# Side-chain chemistry at the loops of a cupin domain

The target, a cupin type-2 domain-containing protein, presents loops in which acidic side chains and exposed backbone lie beside prolines and aromatic rings. A helical binder must cover the nonpolar patches while giving partners to the polar groups it shields from water. All structures and changes in binding described here are computed, and none has been measured.

Target sequence: MTAQTDYVLEGDNSQYASEGGRVIPVVTRAGEEDGRTGQTEGATRISGVGPQHTPATKIWYGKVSNEPGYRSLAHHHGEAETGGYVLSGRARIYFGEDYQDYIDMDEGDWVFVPPFMPHIECNLSRTEPLHWLTTRTPDNIVVNLPAVADESLPNWLDRP

Starting binder: NKRREELLAEFKSLDDEYLPRLAELQKEAIETGSEELMALFKRVYREFYRKTMAVAAEIIEVDR

The predicted pose of the binder on its target:
Amino acid sequence: MTAQTDYVLEGDNSQYASEGGRVIPVVTRAGEEDGRTGQTEGATRISGVGPQHTPATKIWYGKVSNEPGYRSLAHHHGEAETGGYVLSGRARIYFGEDYQDYIDMDEGDWVFVPPFMPHIECNLSRTEPLHWLTTRTPDNIVVNLPAVADESLPNWLDRP
Amino acid sequence: NKRREELLAEFKSLDDEYLPRLAELQKEAIETGSEELMALFKRVYREFYRKTMAVAAEIIEVDR
């Protein structure tokens, strides 16, 4: 018991306590990320910060990898805001009612996806993986939407 | 707060009502090759899209 901490939360702080009962910063070590995020063929997602394995209640933050040629299902993230950062590779996000609009991203680019926005993300390379850092608030919410044929997506098969 | 919760419930209700119908209709349209069923799927999808985006816009406005 020491007066070393300057951090004081009013009220019930139990939601932020770690296993020791203290409210302290929590580190997820590299290689110890949480893989219980639902894996999809051609895409992996691992959680670094999130409600399932840290005291966080309002943020999810993880790494996503997409194999060459990967195209996601149509989906949205419910009320969650999504931030993305391209660690390496080239990405495209299709959006709009019929997914006829898109925007491309290169390594080092940042993206924001609004709540409820239907979209499809793609790895634009047929030979190299795509790697992202991704965050969502309040949590990693995914709602799948009806399937979309590859042929309906402008410039996807042509890979401009 | 209470209005936001009502809107989120409304959004979920639309998901619950439409998504299974859309999945089944799309599956049948593809399996049969029916142009009529595909046109119906697209009409129901547009209805779902417009309703859910209207609710989403209200949620976003409440959050401002």

The binder is a 64-residue, two-helix miniprotein; every residue discussed with a higher number belongs to the target. Helix 1 runs from target E79 past H76 to P146 and A147, while helix 2 meets E97, L145, F116 and P118. Each candidate is built on, and compared with, the best design so far, called the baseline.

## The acidic loop and the nonpolar patches

The first candidate makes the change R46->Y, replacing a helix 2 arginine that only grazes target E97. It is predicted to bind more weakly. The tyrosine finds no steady partner, and binder Y45 and Y49 lose their contacts with E97. A positive charge may help hold the helix against this acidic loop.

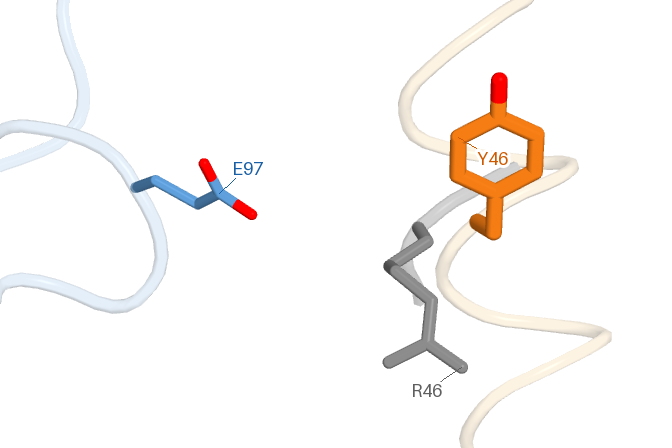
R46->Y near target E97, with the old side chain in gray, the new one in orange and the target in blue. Dashes in these pictures mark polar contacts in a single prediction; some don't hold up in repeat predictions, and the text doesn't count them.

Next come F11->L, L22->M and Y49->F. Binder F11 rests on target H76 and F116, L22 on P146, and Y49 on E97 and P118. The predicted loss is large. No reliable pose emerges, so the smaller side chain at 11, the more flexible one at 22 and the missing hydroxyl at 49 cannot be judged separately.

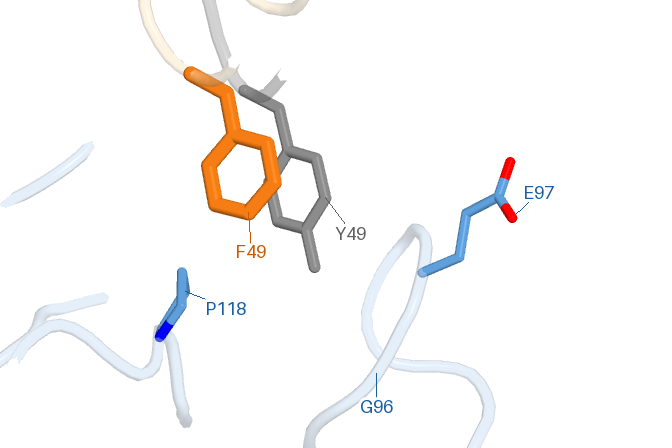
Y49->F beside target G96, E97 and P118.

Another candidate combines F11->Y, at the ring against H76 and F116, with D15->R, which is just within reach of H76 and V143, and I30->V, which has no steady contact. The predicted effect is strongly negative. The binder's placement becomes uncertain, though crowding near H76 is one possibility.

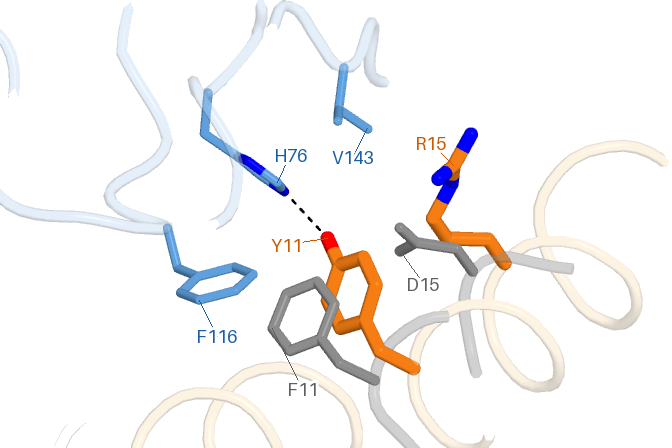
F11->Y and D15->R with target H76, F116 and V143.

The change R46->Y, at the edge of E97, returns with L22->F and A56->V, where the old residues lie against P146 and F116 respectively. This candidate is predicted to bind far more weakly. It has no dependable pose, and since R46->Y alone costs less, added bulk at 22 or 56 probably contributes.

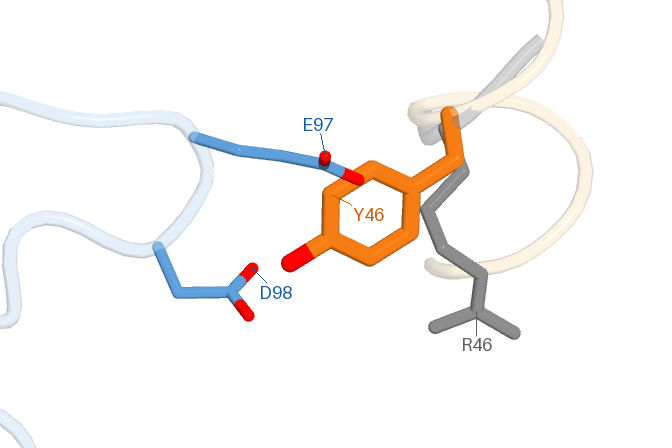
R46->Y near target E97 and D98, with the variant laid onto the baseline's pose.

A56->L alone enlarges the small helix 2 residue that sits on target F116. A large predicted loss follows. The leucine meets P114 instead, and although binder D15 and Y45 gain hydrogen bonds, R4 loses its salt bridge to E79 and F11 leaves H76. The space beside F116 seems to suit little more than a methyl group.

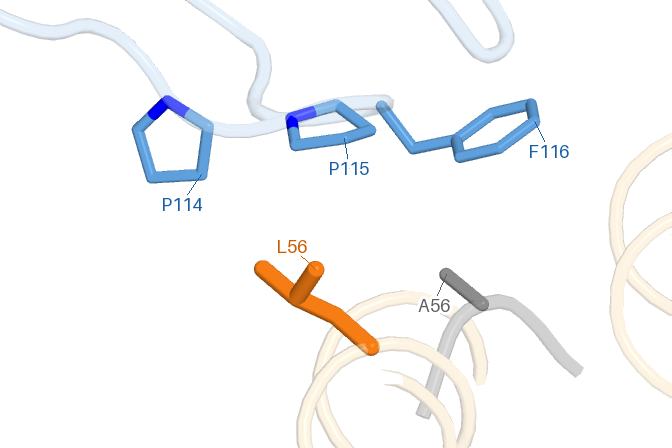
A56->L among target P114, P115 and F116.

F11->D, L19->F and L22->F all fall on helix 1, where F11 covers H76 and F116, L19 brushes the V143 to P146 stretch, and L22 contacts P146. Binding is predicted to be much weaker. With no trustworthy pose the cause is unresolved, but placing a carboxylate against a phenyl ring would be expected to be costly.

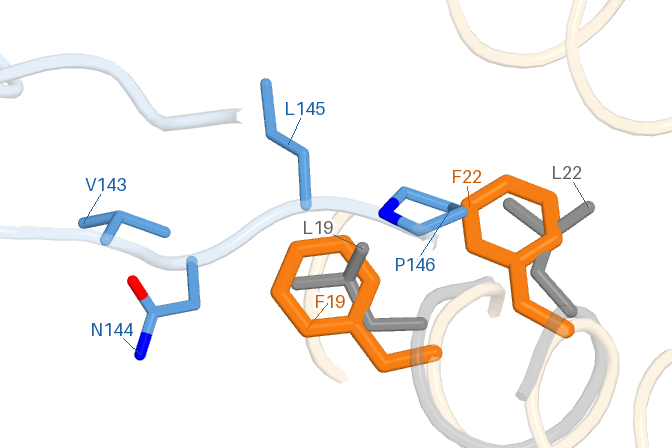
L19->F and L22->F along target V143 to P146, with the variant laid onto the baseline's pose.

## H76, the F116 loop and the flanking contacts

The following candidate carries D15->E, M38->E and M53->Q. Binder D15 scarcely reaches H76 and V143, M38 has no steady partner, and M53 lies across F116 and P118. It is predicted to bind more tightly and becomes the baseline, with all three changes carried forward.

E15 now hydrogen bonds to target H76, plausibly thanks to its extra methylene, and Q53 to the backbone of F116, while E38 remains out of contact. Binder L19 settles on P146, Y49 reaches G96, and Y45 trades its hydrogen bond to the E97 backbone for one to Y99. The new polar pairings are a likely explanation, though no single change can take the credit.

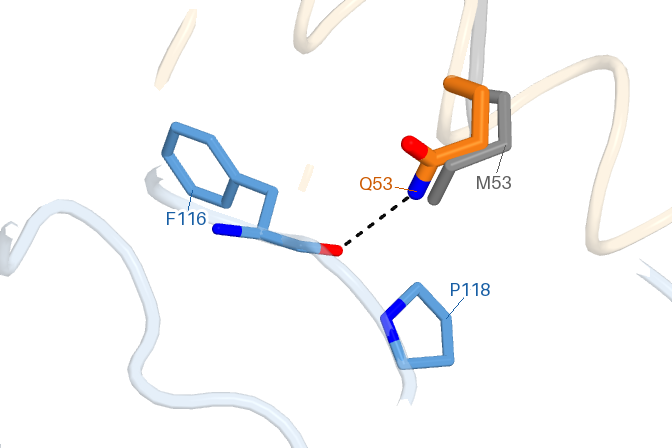
M53->Q beside target F116 and P118.

Q26->L, F41->G and R50->K alter, respectively, a hydrogen bond to the backbone of target A147, a ring on P146 and a salt bridge to E97. The predicted effect is negative. L26 only skims A147, and neither G41 nor K50 keeps a steady contact. Any of these losses could matter, and glycine may also loosen the helix.

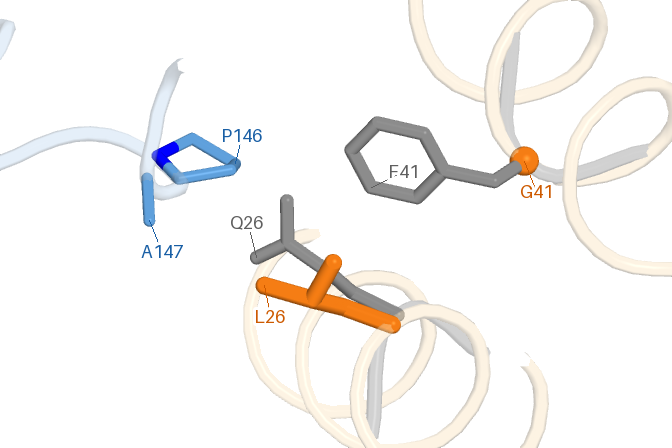
Q26->L and F41->G near target P146 and A147.

Y45->S, R50->N and Q53->M are made together. Binder Y45 bonds to Y99 and leans on P146, R50 pairs with E97, and Q53 bonds to the F116 backbone. The result is a large predicted loss. The complex cannot be placed with confidence, perhaps because helix 2 gives up polar anchors on neighboring loops at once.

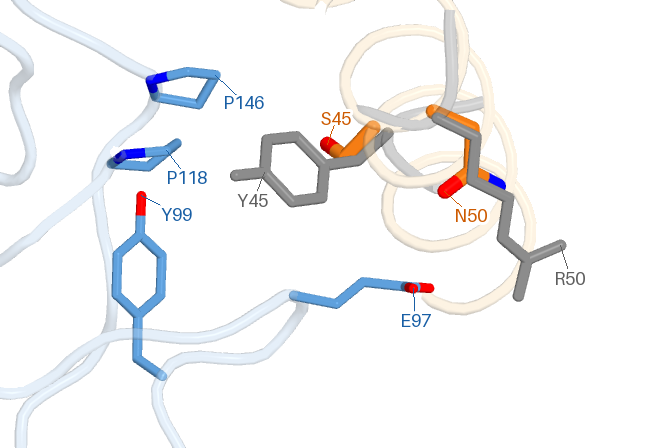
Y45->S and R50->N with target E97, Y99, P118 and P146, with the variant laid onto the baseline's pose.

The next candidate pairs Q53->M, at that backbone bond, with Y45->I, at Y99 and P146, and L8->A, whose leucine touches F116 in the baseline. It is predicted to bind much more weakly. I45 keeps P146 and M53 covers F116 and P118, but neither side chain can supply the former hydrogen bond. A8 falls out of contact and R50 loses E97. Nonpolar contact alone appears insufficient, though the changes are not separable.

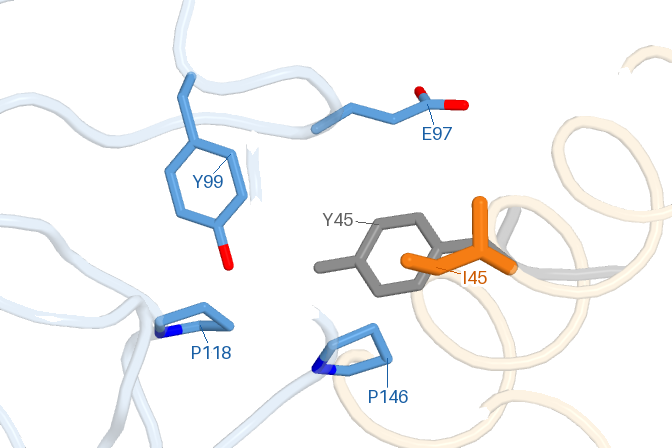
Y45->I among target E97, Y99, P118 and P146.

E15->V, on its own, replaces the hydrogen-bonding partner of target H76. The predicted loss is large. Valine makes only glancing contact with V143, and binder L8, R46 and Y49 also lose contacts. This suggests that a long polar side chain here helps seat the whole binder.

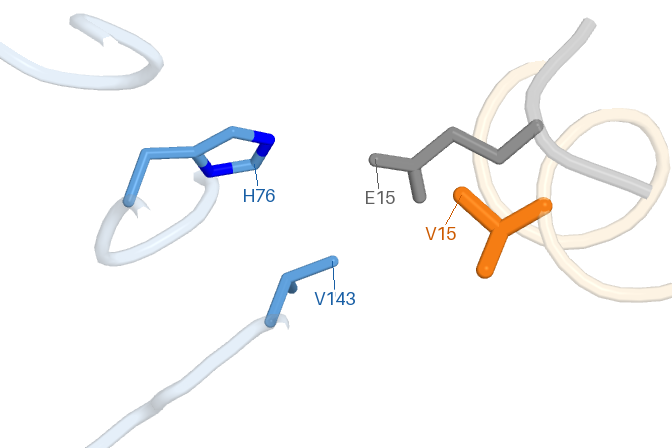
E15->V with target H76 and V143.

Q26->R exchanges the glutamine bonded to the A147 backbone for a longer, charged donor. Binding is predicted to weaken. Arginine keeps the hydrogen bond, so the contacts do not explain the difference.

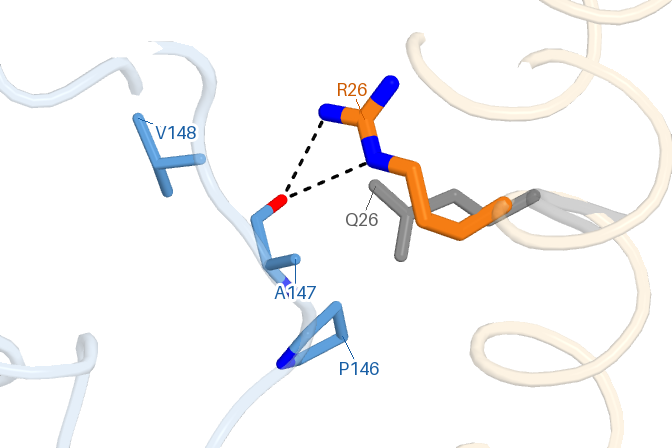
Q26->R beside target P146, A147 and V148.

Q53->R makes the same exchange at the residue bonded to the F116 backbone. Here the predicted effect is strongly negative. The arginine has no steady partner and the binder shifts. A site that accommodates methionine or glutamine may have no place for a bulky, charged tip.

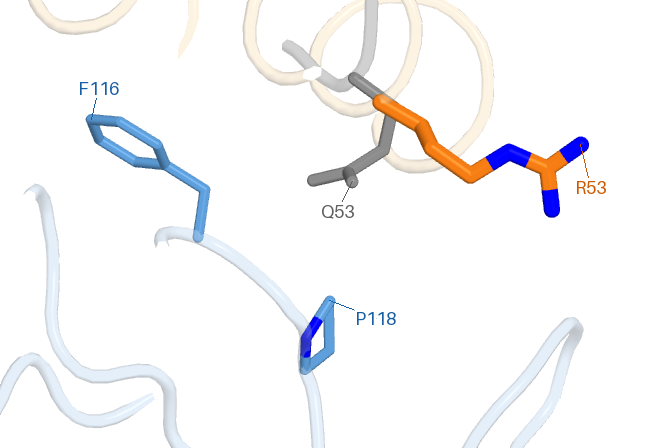
Q53->R next to target F116 and P118.

## The outer surface and the rim of the site

S13->A, E17->R and L25->I change helix 1 residues that have no steady contact with the target. Predicted binding is essentially unchanged, and the baseline stays. The replacements also remain clear of the target, which probably explains why even a charge reversal is tolerated.

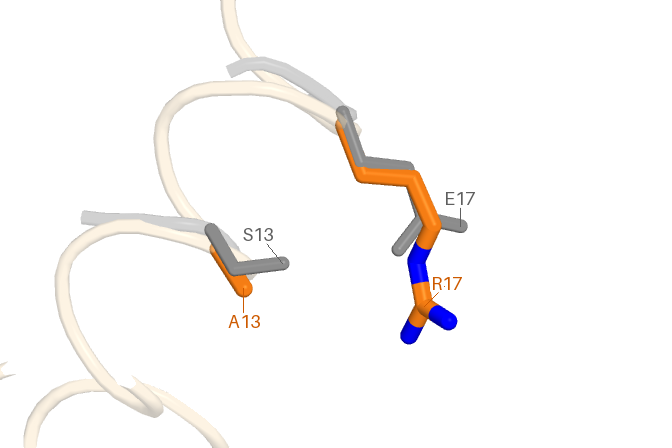
S13->A and E17->R, with no target residue close enough to be drawn.

E15->T, R46->Y and Y49->N come next. In this baseline E15 bonds to H76, R46 forms salt bridges with E97 and D98, and Y49 lies against G96, E97 and P118. The candidate is predicted to bind far more weakly. None of the replacements holds a steady contact, and binder L8, Y45 and R50 lose interactions too. The pattern agrees with the single changes at 15 and 46, leaving the role of 49 unresolved.

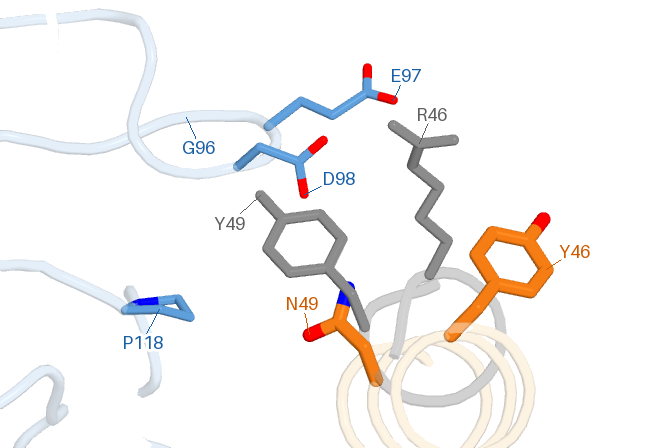
Y49->N and R46->Y with target G96, E97, D98 and P118.

R4->E reverses the charge paired with target E79, while L22->V and F41->W resize residues resting on P146. This brings a predicted loss. E4 now sits near a like charge, V22 still meets P146, and W41 only grazes A147. Repulsion and a poorer ring fit may outweigh the new contacts of binder L19 with L145 and R46 with D98.

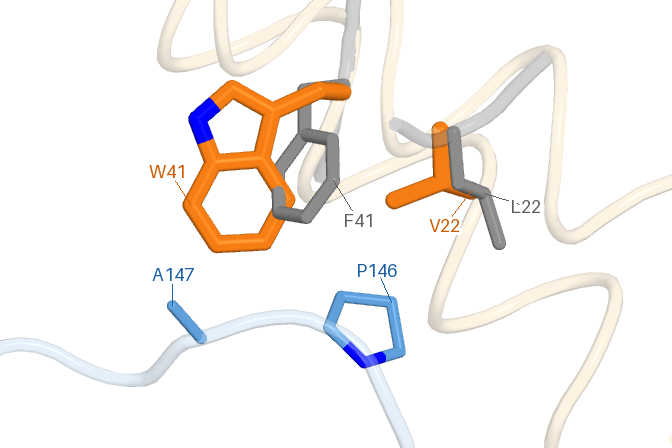
L22->V and F41->W near target P146 and A147.

K42->E reverses the charge of a helix 2 residue with no steady target contact. The predicted effect is positive, and the change enters the baseline. E42 lies near target D98, which would ordinarily repel it. Binder Y45 returns from Y99 to the E97 backbone, while L8 leaves F116 and R46 loses its packing against E97. These contacts do not readily explain the gain.

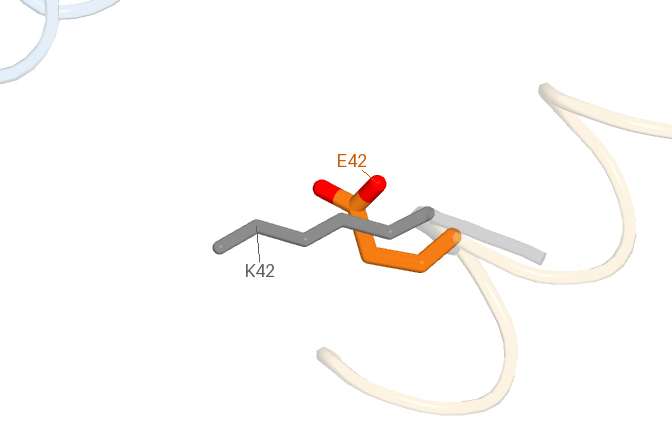
K42->E, with no target residue close enough to be drawn.

F48->Y adds a hydroxyl to the ring lying on target L145. Predicted binding stays about the same, and the change is not carried forward. Tyrosine keeps that contact and binder Y49 picks up P118, suggesting that the ring serves equally well with or without the hydroxyl.

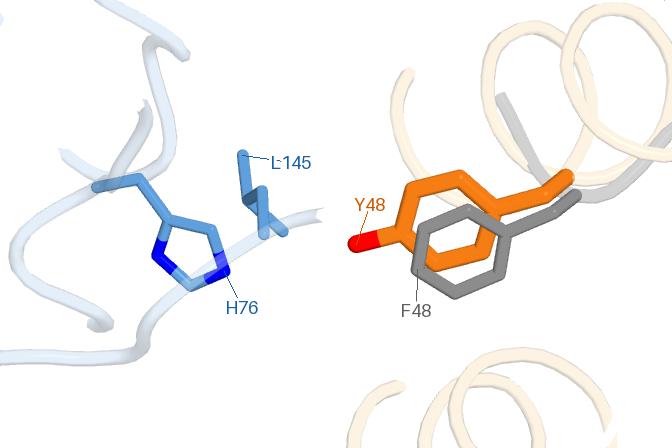
F48->Y with target H76 and L145.

## What the target asks of a binder

The best design carries D15->E, M38->E, K42->E and M53->Q. It has a confidently modelled interface and is predicted to bind far more tightly than the starting binder.

Final binder: NKRREELLAEFKSLEDEYLPRLAELQKEAIETGSEELEALFERVYREFYRKTQAVAAEIIEVDR

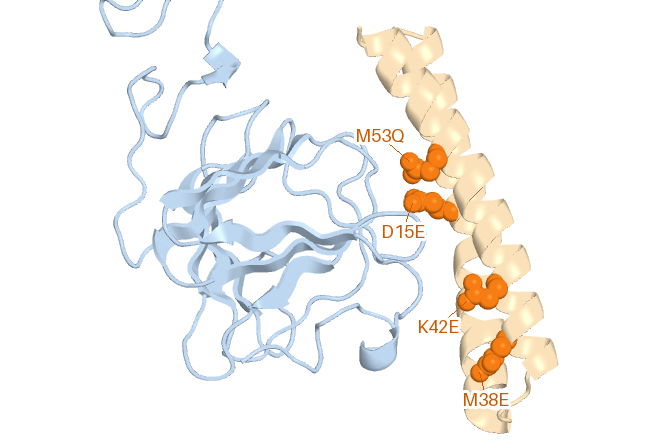
The final complex, with the target in pale blue, the binder in pale orange and side chains that differ from the start as orange spheres.

The predictions favor polar side chains of suitable reach: glutamate at binder position 15 for target H76, and glutamines at 26 and 53 for the backbones of A147 and F116. They favor arginine at 46 facing E97 and D98 and, less certainly, at 4 facing E79. Glutamate at 42 is preferred despite the nearby acid, so charge matching is an incomplete guide.

Around these positions, the favored design keeps F11 against H76 and F116, leucines 19 and 22 and F41 on P146, and tyrosines 45 and 49 along E97, although these were only ever altered in combination. Position 48 accepts phenylalanine or tyrosine on L145, and position 56 is best kept small beside F116. The clearest things to avoid are leucine at 56, valine at 15, arginine at 53 or 26, and tyrosine at 46. Positions 13, 17 and 25, away from the target, appear to leave room for variation.